Biochemist: The target is a DUF1249 domain-containing protein from a Gammaproteobacteria bacterium: MQSNYQFKLLNFNHLMQLYETNYCMIIRLLREKSMNKKPTSIKFSNHTLHYEPVSESKYTSIFKLYYKYWNDSSCNGEYHIKPHLIFTLYKDAKILDVQSLSQHQKFEDSINNKIKINLSIFKWLKSIISKPYIFQ

The starting design is a 74-residue minibinder: SREELEELIESVADRLGITEEEAREIIRQVKGMSDEEILEFFRSLRVGGEPLDPDTLIVVLVLVFRYLRRLAQQ

In silico complex, binder last:
Amino acid sequence: MQSNYQFKLLNFNHLMQLYETNYCMIIRLLREKSMNKKPTSIKFSNHTLHYEPVSESKYTSIFKLYYKYWNDSSCNGEYHIKPHLIFTLYKDAKILDVQSLSQHQKFEDSINNKIKINLSIFKWLKSIISKPYIFQ
Amino acid sequence: SREELEELIESVADRLGITEEEAREIIRQVKGMSDEEILEFFRSLRVGGEPLDPDTLIVVLVLVFRYLRRLAQQ
Repeated sequence: MQSNYQFKLLNFNHLMQLYETNYCMIIRLLREKSMNKKPTSIKFSNHTLHYEPVSESKYTSIFKLYYKYWNDSSCNGEYHIKPHLIFTLYKDAKILDVQSLSQHQKFEDSINNKIKINLSIFKWLKSIISKPYIFQ
Repeated sequence: SREELEELIESVADRLGITEEEAREIIRQVKGMSDEEILEFFRSLRVGGEPLDPDTLIVVLVLVFRYLRRLAQQ
């Protein structure tokens, strides 16, 4: 019962650390200057990561990152297989969040869900920024 | 630095949709609170009769805690 209604300071601190670390990694991946208003491809040795801006405001940038995979069994069925992830960059707070269409949720439930998603993004970003790539 | 603190105030004001003077007053009010009390203060805060949505609440809390931490370093 207590875990459903109580915000724990440890959980908020954990989310804040994930947000701040993911911000640093996304800035390294995209370089601050590359975060502009047009789509960009980031080419790795055997796959391509696509950056697609969604909206831009004074303090906030929203964008998508996704892969396109080759499909050998279709004549043009290269659809994105990974989930459609929306990223929100809070430039004033210097944090990055993975945004989905939010359901109405209590603050504590939102924190826990954000920790799960942003931890997955942390592991993913850490893995990809260690590899050589070029912008197209 | 003093410029960083001012930028944090501007950001809090913008996120809350209030004036910088109002944001300064809110921060002065929570400055003496425990971390738990600060969280509860913003969870209960209403602006224009509406509570903060969860994403705004989180961003404001990050900004406020960063402000207070940097203020304490001076």

How does it sit?

Structural biologist: Every structure and effect here comes from computational prediction, with nothing measured. The binder's helix 4 lays Leu57, Ile58, Val59, Leu61, Val62, Leu63 and Phe65 across a largely hydrophobic target surface that includes Phe12, Met16, Tyr90, Ala93, Ile95 and Phe107. Helix 1 meets target Tyr59, Thr60 and Asp92, while helix 3 reaches target Leu9, Phe107 and Glu108.

Biochemist: The first step combines Ile58→Thr and Arg69→Lys in helix 4. Ile58 rests against target Tyr19, Phe107 and Lys114, and Arg69 grazes target Met16. How does the prediction rate the pair: helpful, harmful or neutral?

Structural biologist: Neutral, so the start remains the running best. Thr58 makes only glancing contacts and Lys69 no lasting ones. The binder shifts and its Asp55 hydrogen-bonds to target Tyr90, perhaps compensating.

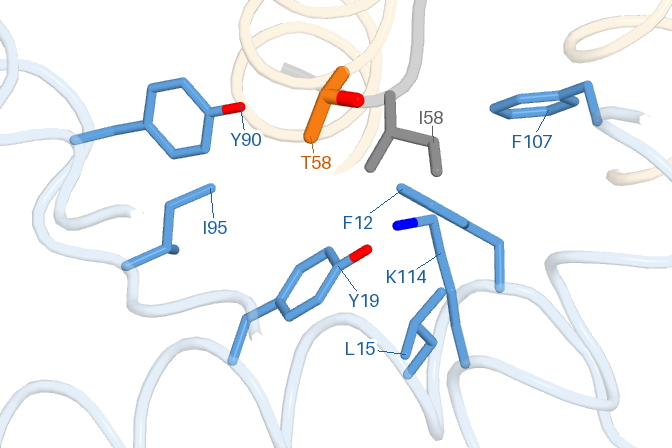
Ile58→Thr near target Tyr19, Phe107 and Lys114, with the old side chain gray, the new one orange and target residues blue. Throughout, dashed lines are the polar contacts of just the one model drawn; the description keeps to bonds found in a majority of the models.

Biochemist: Suppose Leu57→Phe were present, replacing a helix 4 leucine that leans on target Phe107. Would the predicted binding be poorer?

Structural biologist: No, about as good as before, and it is not kept. The phenylalanine finds no stable partner, but the binder resettles with new contacts to target Tyr90 and Ala93.

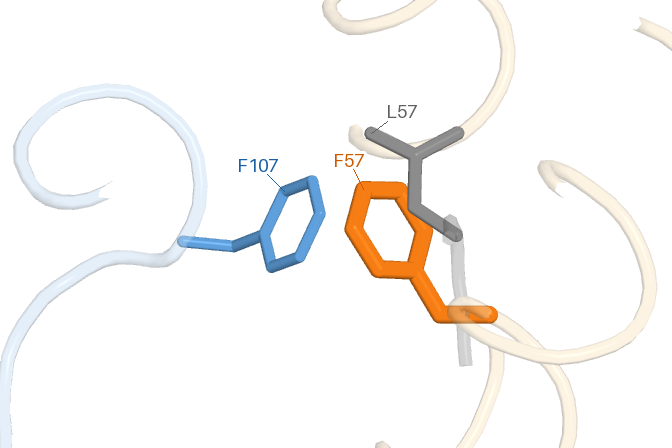
Leu57→Phe beside target Phe107.

Biochemist: Glu10 in helix 1 brushes target Tyr59, and Pro54 in helix 4 brushes target Gln105 and Ser110. True or false: Glu10→Asp with Pro54→His would cost predicted binding.

Structural biologist: False; it is retained, and the running best stands. Asp10 loses touch, His54 meets target Phe107, and the pose moves, apparently trading contacts evenly.

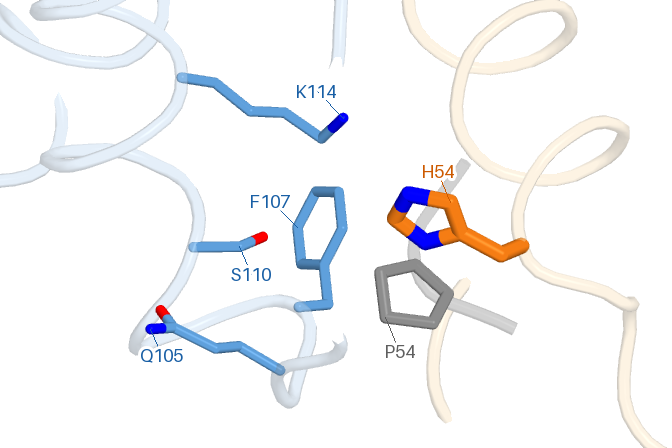
Pro54→His near target Gln105, Phe107 and Ser110.

Biochemist: Leu63 in helix 4 sits against target Ala93. Does the Leu63→Glu variant gain or lose predicted affinity?

Structural biologist: It loses affinity and is dropped. No reliable pose emerges, so I can only infer that a carboxylate is unwelcome against the alanine and beside target Asp92.

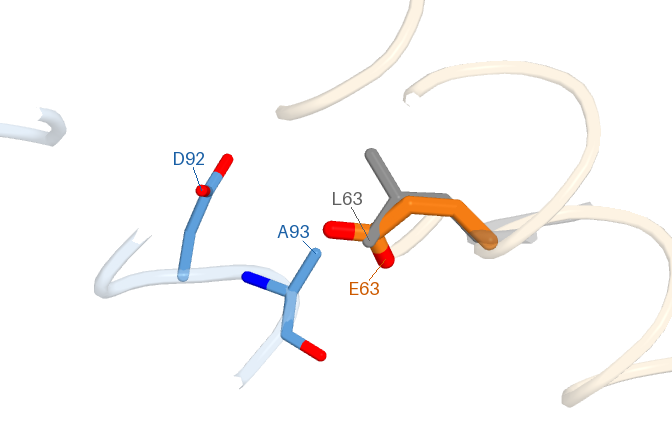
Leu63→Glu near target Asp92 and Ala93.

Biochemist: Would Glu10→Lys, reversing the charge at that light contact with target Tyr59, likely compromise the modelled hold?

Structural biologist: Unlikely; it stays about the same, so we keep Glu10. The lysine has no consistent partner, suggesting this position contributes little.

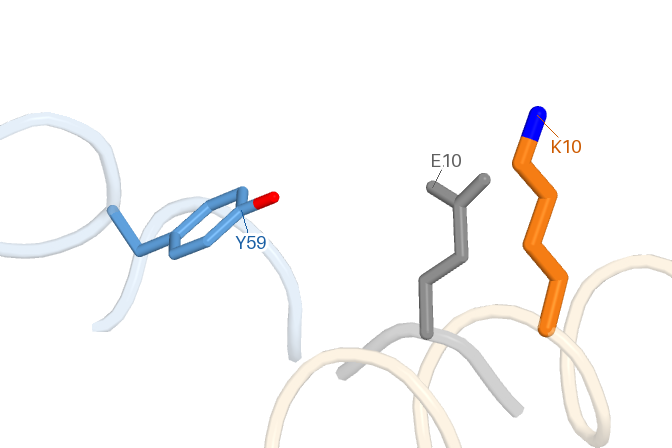
Glu10→Lys beside target Tyr59.

Biochemist: Val59 in helix 4 contacts target Tyr90. Is predicted binding better after Val59→Leu, or not?

Structural biologist: Not better; unchanged, and valine stays. Leucine meets the same ring, so either aliphatic side chain seems to serve.

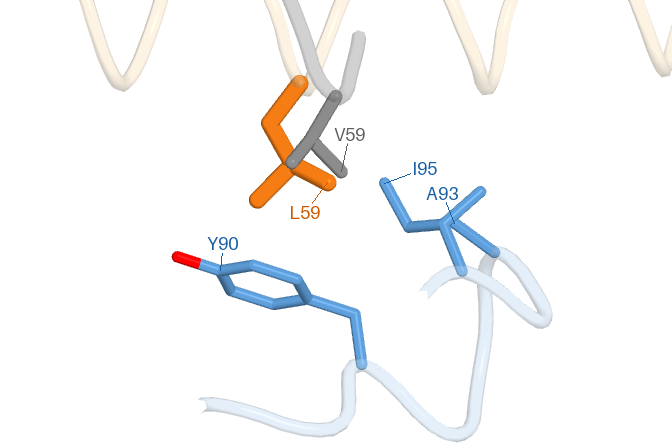
Val59→Leu near target Tyr90, Ala93 and Ile95.

Biochemist: Next come Leu57→Trp and Val59→Arg together, replacing the residues against target Phe107 and Tyr90 respectively. How do they rate?

Structural biologist: They are predicted to hurt and are discarded. The binder cannot be placed with confidence. A bulky ring or a charge on this hydrophobic face could be responsible, but their effects cannot be separated.

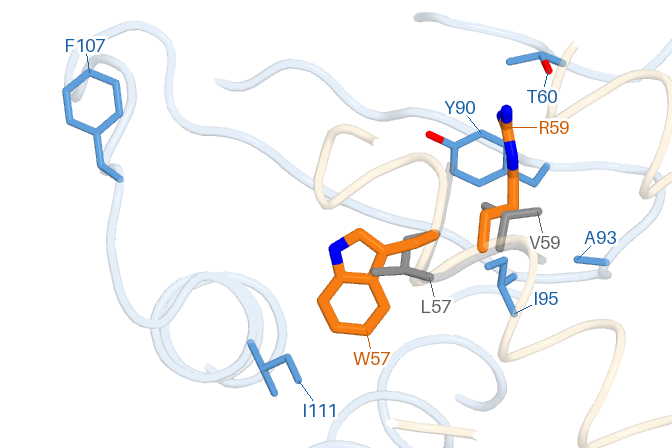
Leu57→Trp and Val59→Arg near target Tyr90, Ile95 and Phe107.

Biochemist: Asp14 in helix 1 lies against Tyr59 in a target loop. Suppose it became Asp14→Glu. Would the model show a poorer binder?

Structural biologist: No, about as good, and it is not adopted. Glutamate keeps the contact and adds a hydrogen bond to the tyrosine, while packing on target Phe107 thins, possibly offsetting that.

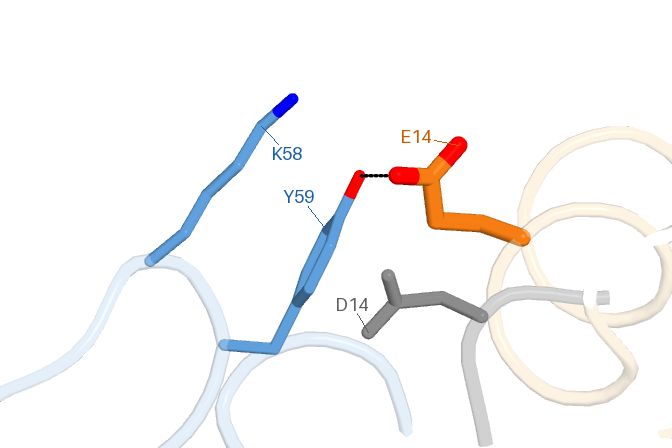
Asp14→Glu near target Lys58 and Tyr59.

Biochemist: Leu61 in helix 4 touches target Phe12 and Phe107. True or false: Leu61→Phe would cost some predicted binding.

Structural biologist: False; it is retained, with no change of running best. The ring merely skims target Met16, but the binder shifts and its Asp35 reaches target Phe12, which may make up the difference.

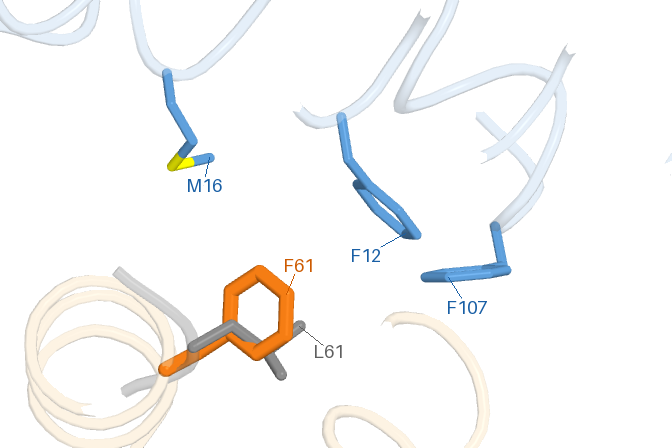
Leu61→Phe near target Phe12, Met16 and Phe107.

Biochemist: Back to Asp14, against target Tyr59. Does Asp14→Trp gain or lose predicted affinity compared with the running best?

Structural biologist: It gains a great deal and becomes the running best. Tryptophan covers target Lys58 and Tyr59. The binder's Ser11 now touches that tyrosine too, and its Arg15 hydrogen-bonds to the tyrosine's backbone. A broad ring probably buries more of this loop than either acid and helps seat helix 1.

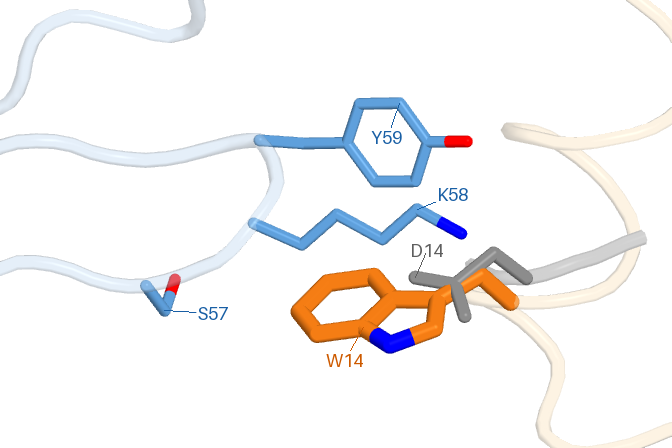
Asp14→Trp near target Ser57, Lys58 and Tyr59.

Biochemist: In that design, Glu36 of helix 3 rests on target Tyr5 and Leu9. Would Glu36→Gln likely compromise the modelled hold?

Structural biologist: Unlikely; it is about the same, and Glu36 stays. Glutamine still meets target Tyr5, so the charge appears dispensable.

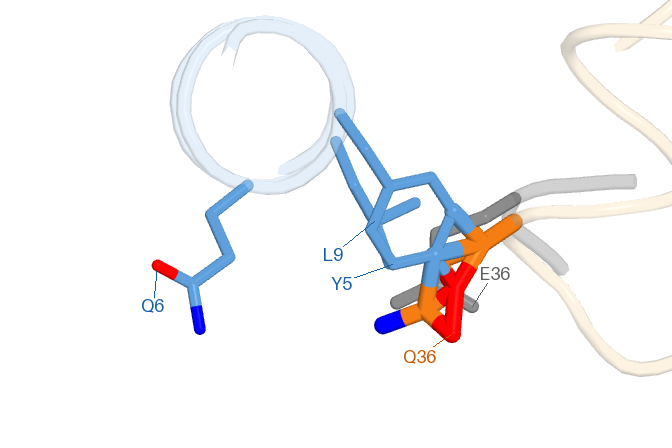
Glu36→Gln near target Tyr5, Gln6 and Leu9.

Biochemist: In helix 4, Leu57 contacts target Phe107, and Val62 contacts target Met16 and Ile95. Is predicted binding better after Leu57→Ile with Val62→Ile?

Structural biologist: Better, yes, and both carry forward. The old contacts persist, while Ile62 and the binder's Ile58 now reach target Phe12. Snugger hydrophobic packing is a plausible reason, though neither substitution can be credited alone.

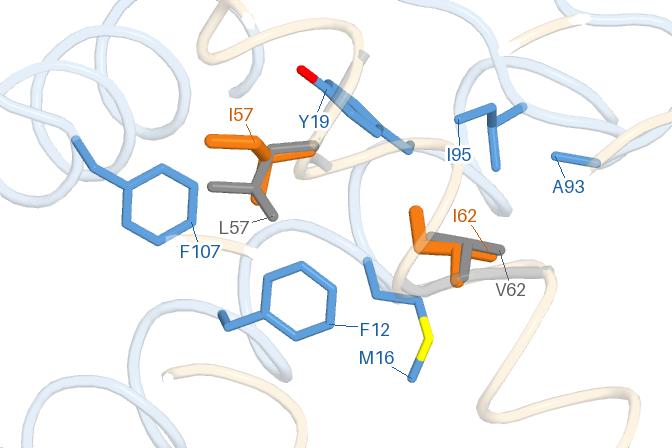
Leu57→Ile and Val62→Ile near target Phe12, Met16, Ile95 and Phe107.

Biochemist: Arg43 in helix 3 lies on target Phe107, close to the like charge of target Lys8. How does the prediction rate Arg43→Phe?

Structural biologist: Neutral, so arginine remains. Phenylalanine makes no persistent contact; relief of repulsion may balance the lost packing.

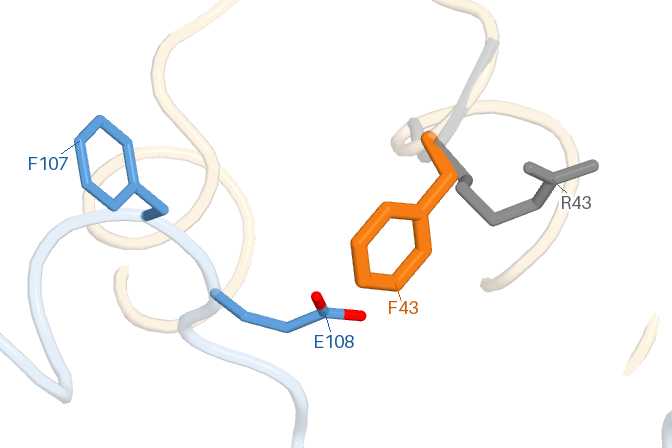
Arg43→Phe near target Phe107 and Glu108.

Biochemist: Arg66 in helix 4 forms a salt bridge with target Glu20 and touches target Ala93, hydrogen-bonding to its backbone. With Arg66→Gln, would predicted binding be poorer?

Structural biologist: No, about as good, and the running best is unchanged. Glutamine preserves the backbone hydrogen bond, so the salt bridge seems to add little.

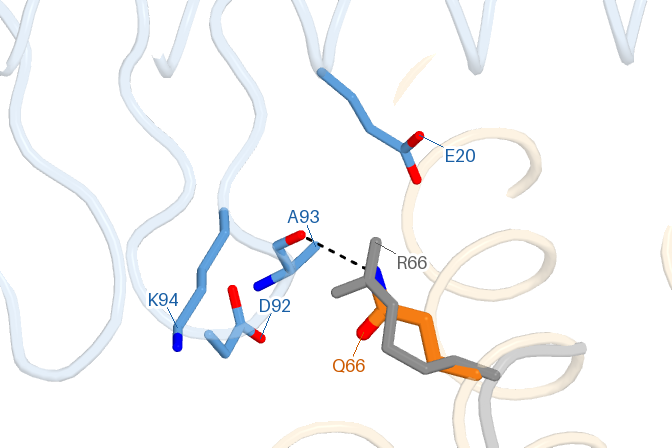
Arg66→Gln near target Glu20 and Ala93.

Biochemist: Leu39 in helix 3 touches target Leu9 and Phe107, and Leu61 now touches only target Phe12. True or false: Leu39→Thr with Leu61→Arg would cost predicted binding.

Structural biologist: False; it is retained, though neither is kept. Thr39 falls out of contact, while Arg61 still lies on target Phe12, presumably through its aliphatic stem. New packing by the binder's Trp14, Phe65 and Arg66 may compensate.

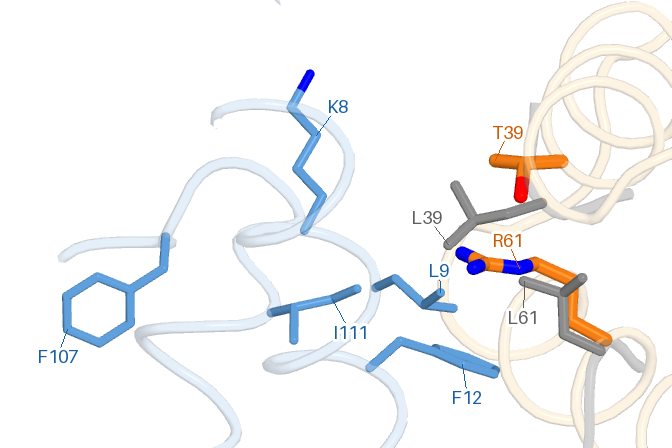
Leu39→Thr and Leu61→Arg near target Leu9, Phe12 and Phe107.

Biochemist: Take that same leucine between target Leu9 and Phe107. Does Leu39→Tyr gain or lose predicted affinity?

Structural biologist: It gains, giving a new running best. Tyrosine keeps both contacts, extends to target Lys8 and Phe12, and hydrogen-bonds to target Glu108. A ring with a polar tip seems suited to a hydrophobic patch with a charged rim.

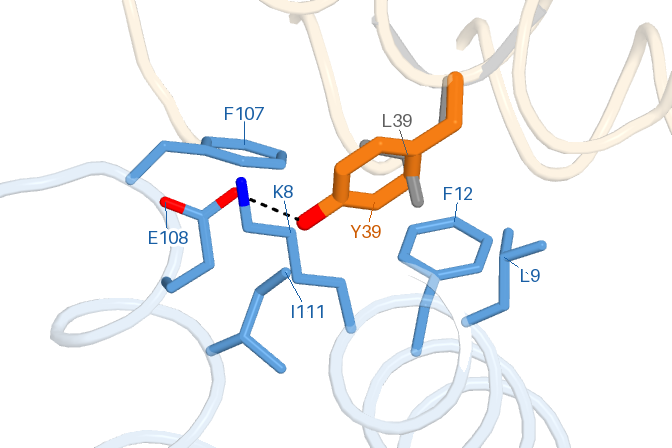
Leu39→Tyr near target Lys8, Leu9, Phe12, Phe107 and Glu108.

Biochemist: Glu10 still grazes target Tyr59, and Leu63 now contacts target Asp92 and Ala93. Would Glu10→Ala with Leu63→Asp likely compromise the modelled hold?

Structural biologist: Yes, severely, and the pair is dropped. Neither new residue holds a contact, and the binder shifts, losing some helix 1 packing. I suspect the acid beside target Asp92, since glutamate at 63 also hurts and position 10 tolerates other changes, but this step does not isolate it.

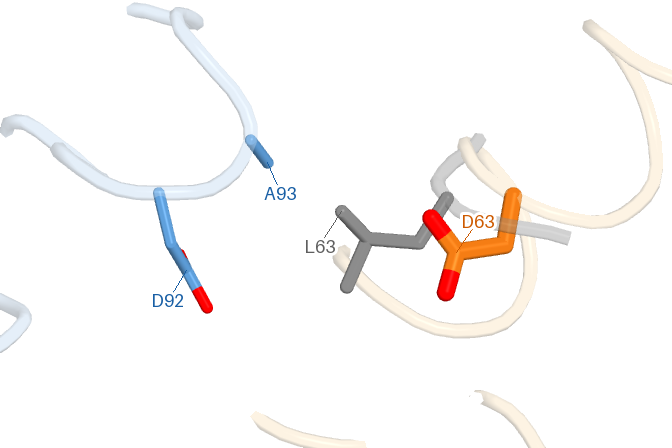
Leu63→Asp near target Asp92 and Ala93.

Biochemist: Trp14 now lies on target Ser57 and Tyr59, and Tyr39 spans target Lys8, Leu9, Phe12, Phe107 and Glu108. Is predicted binding better after Trp14→Ala with Tyr39→Ile, or not?

Structural biologist: Not. It is far worse, and both aromatics stay. Ala14 touches only target Tyr59, and Ile39 keeps the hydrophobic contacts but loses target Lys8 and the hydrogen bond to Glu108. That fits the earlier gains from each ring, although the loss cannot be apportioned.

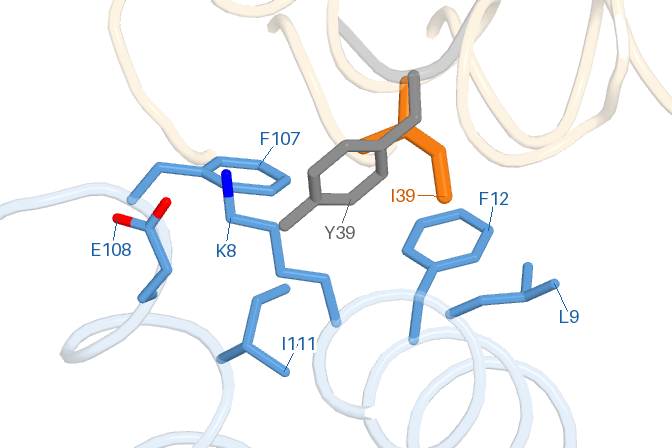
Tyr39→Ile near target Lys8, Leu9, Phe12, Phe107 and Glu108.

Biochemist: Which design is best overall?

Structural biologist: The one carrying Asp14→Trp, Leu39→Tyr, Leu57→Ile and Val62→Ile, which has a confidently modelled interface and is predicted to bind far better than the start: SREELEELIESVAWRLGITEEEAREIIRQVKGMSDEEIYEFFRSLRVGGEPLDPDTIIVVLILVFRYLRRLAQQ

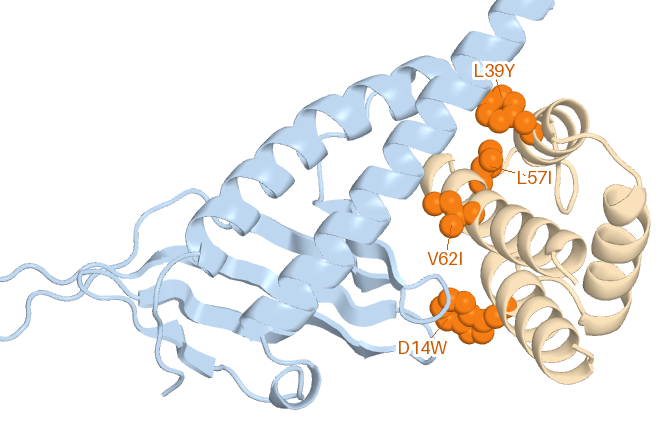
The whole final complex, with the target pale blue, the binder pale orange and side chains that differ from the start as orange spheres.

Biochemist: So what does this target want from a binder?

Structural biologist: The predictions favor a hydrophobic helix 4 flanked by aromatic anchors. Binder position 14 favors tryptophan on the target's Tyr59 loop, next to the binder's Arg15, which pairs with target Asp92. Position 39 favors tyrosine, covering target Leu9, Phe12 and Phe107 while hydrogen-bonding to Glu108. Along helix 4, isoleucines at 57 and 62 are favored as a pair, with valine or leucine at 59 and leucine at 63. Binder positions 10, 36, 43, 61 and 66 tolerate the changes tried, without gaining from them.

The predictions argue against an acid at 63 beside target Asp92, against combining tryptophan at 57 with arginine at 59, and against replacing both aromatic anchors with smaller side chains.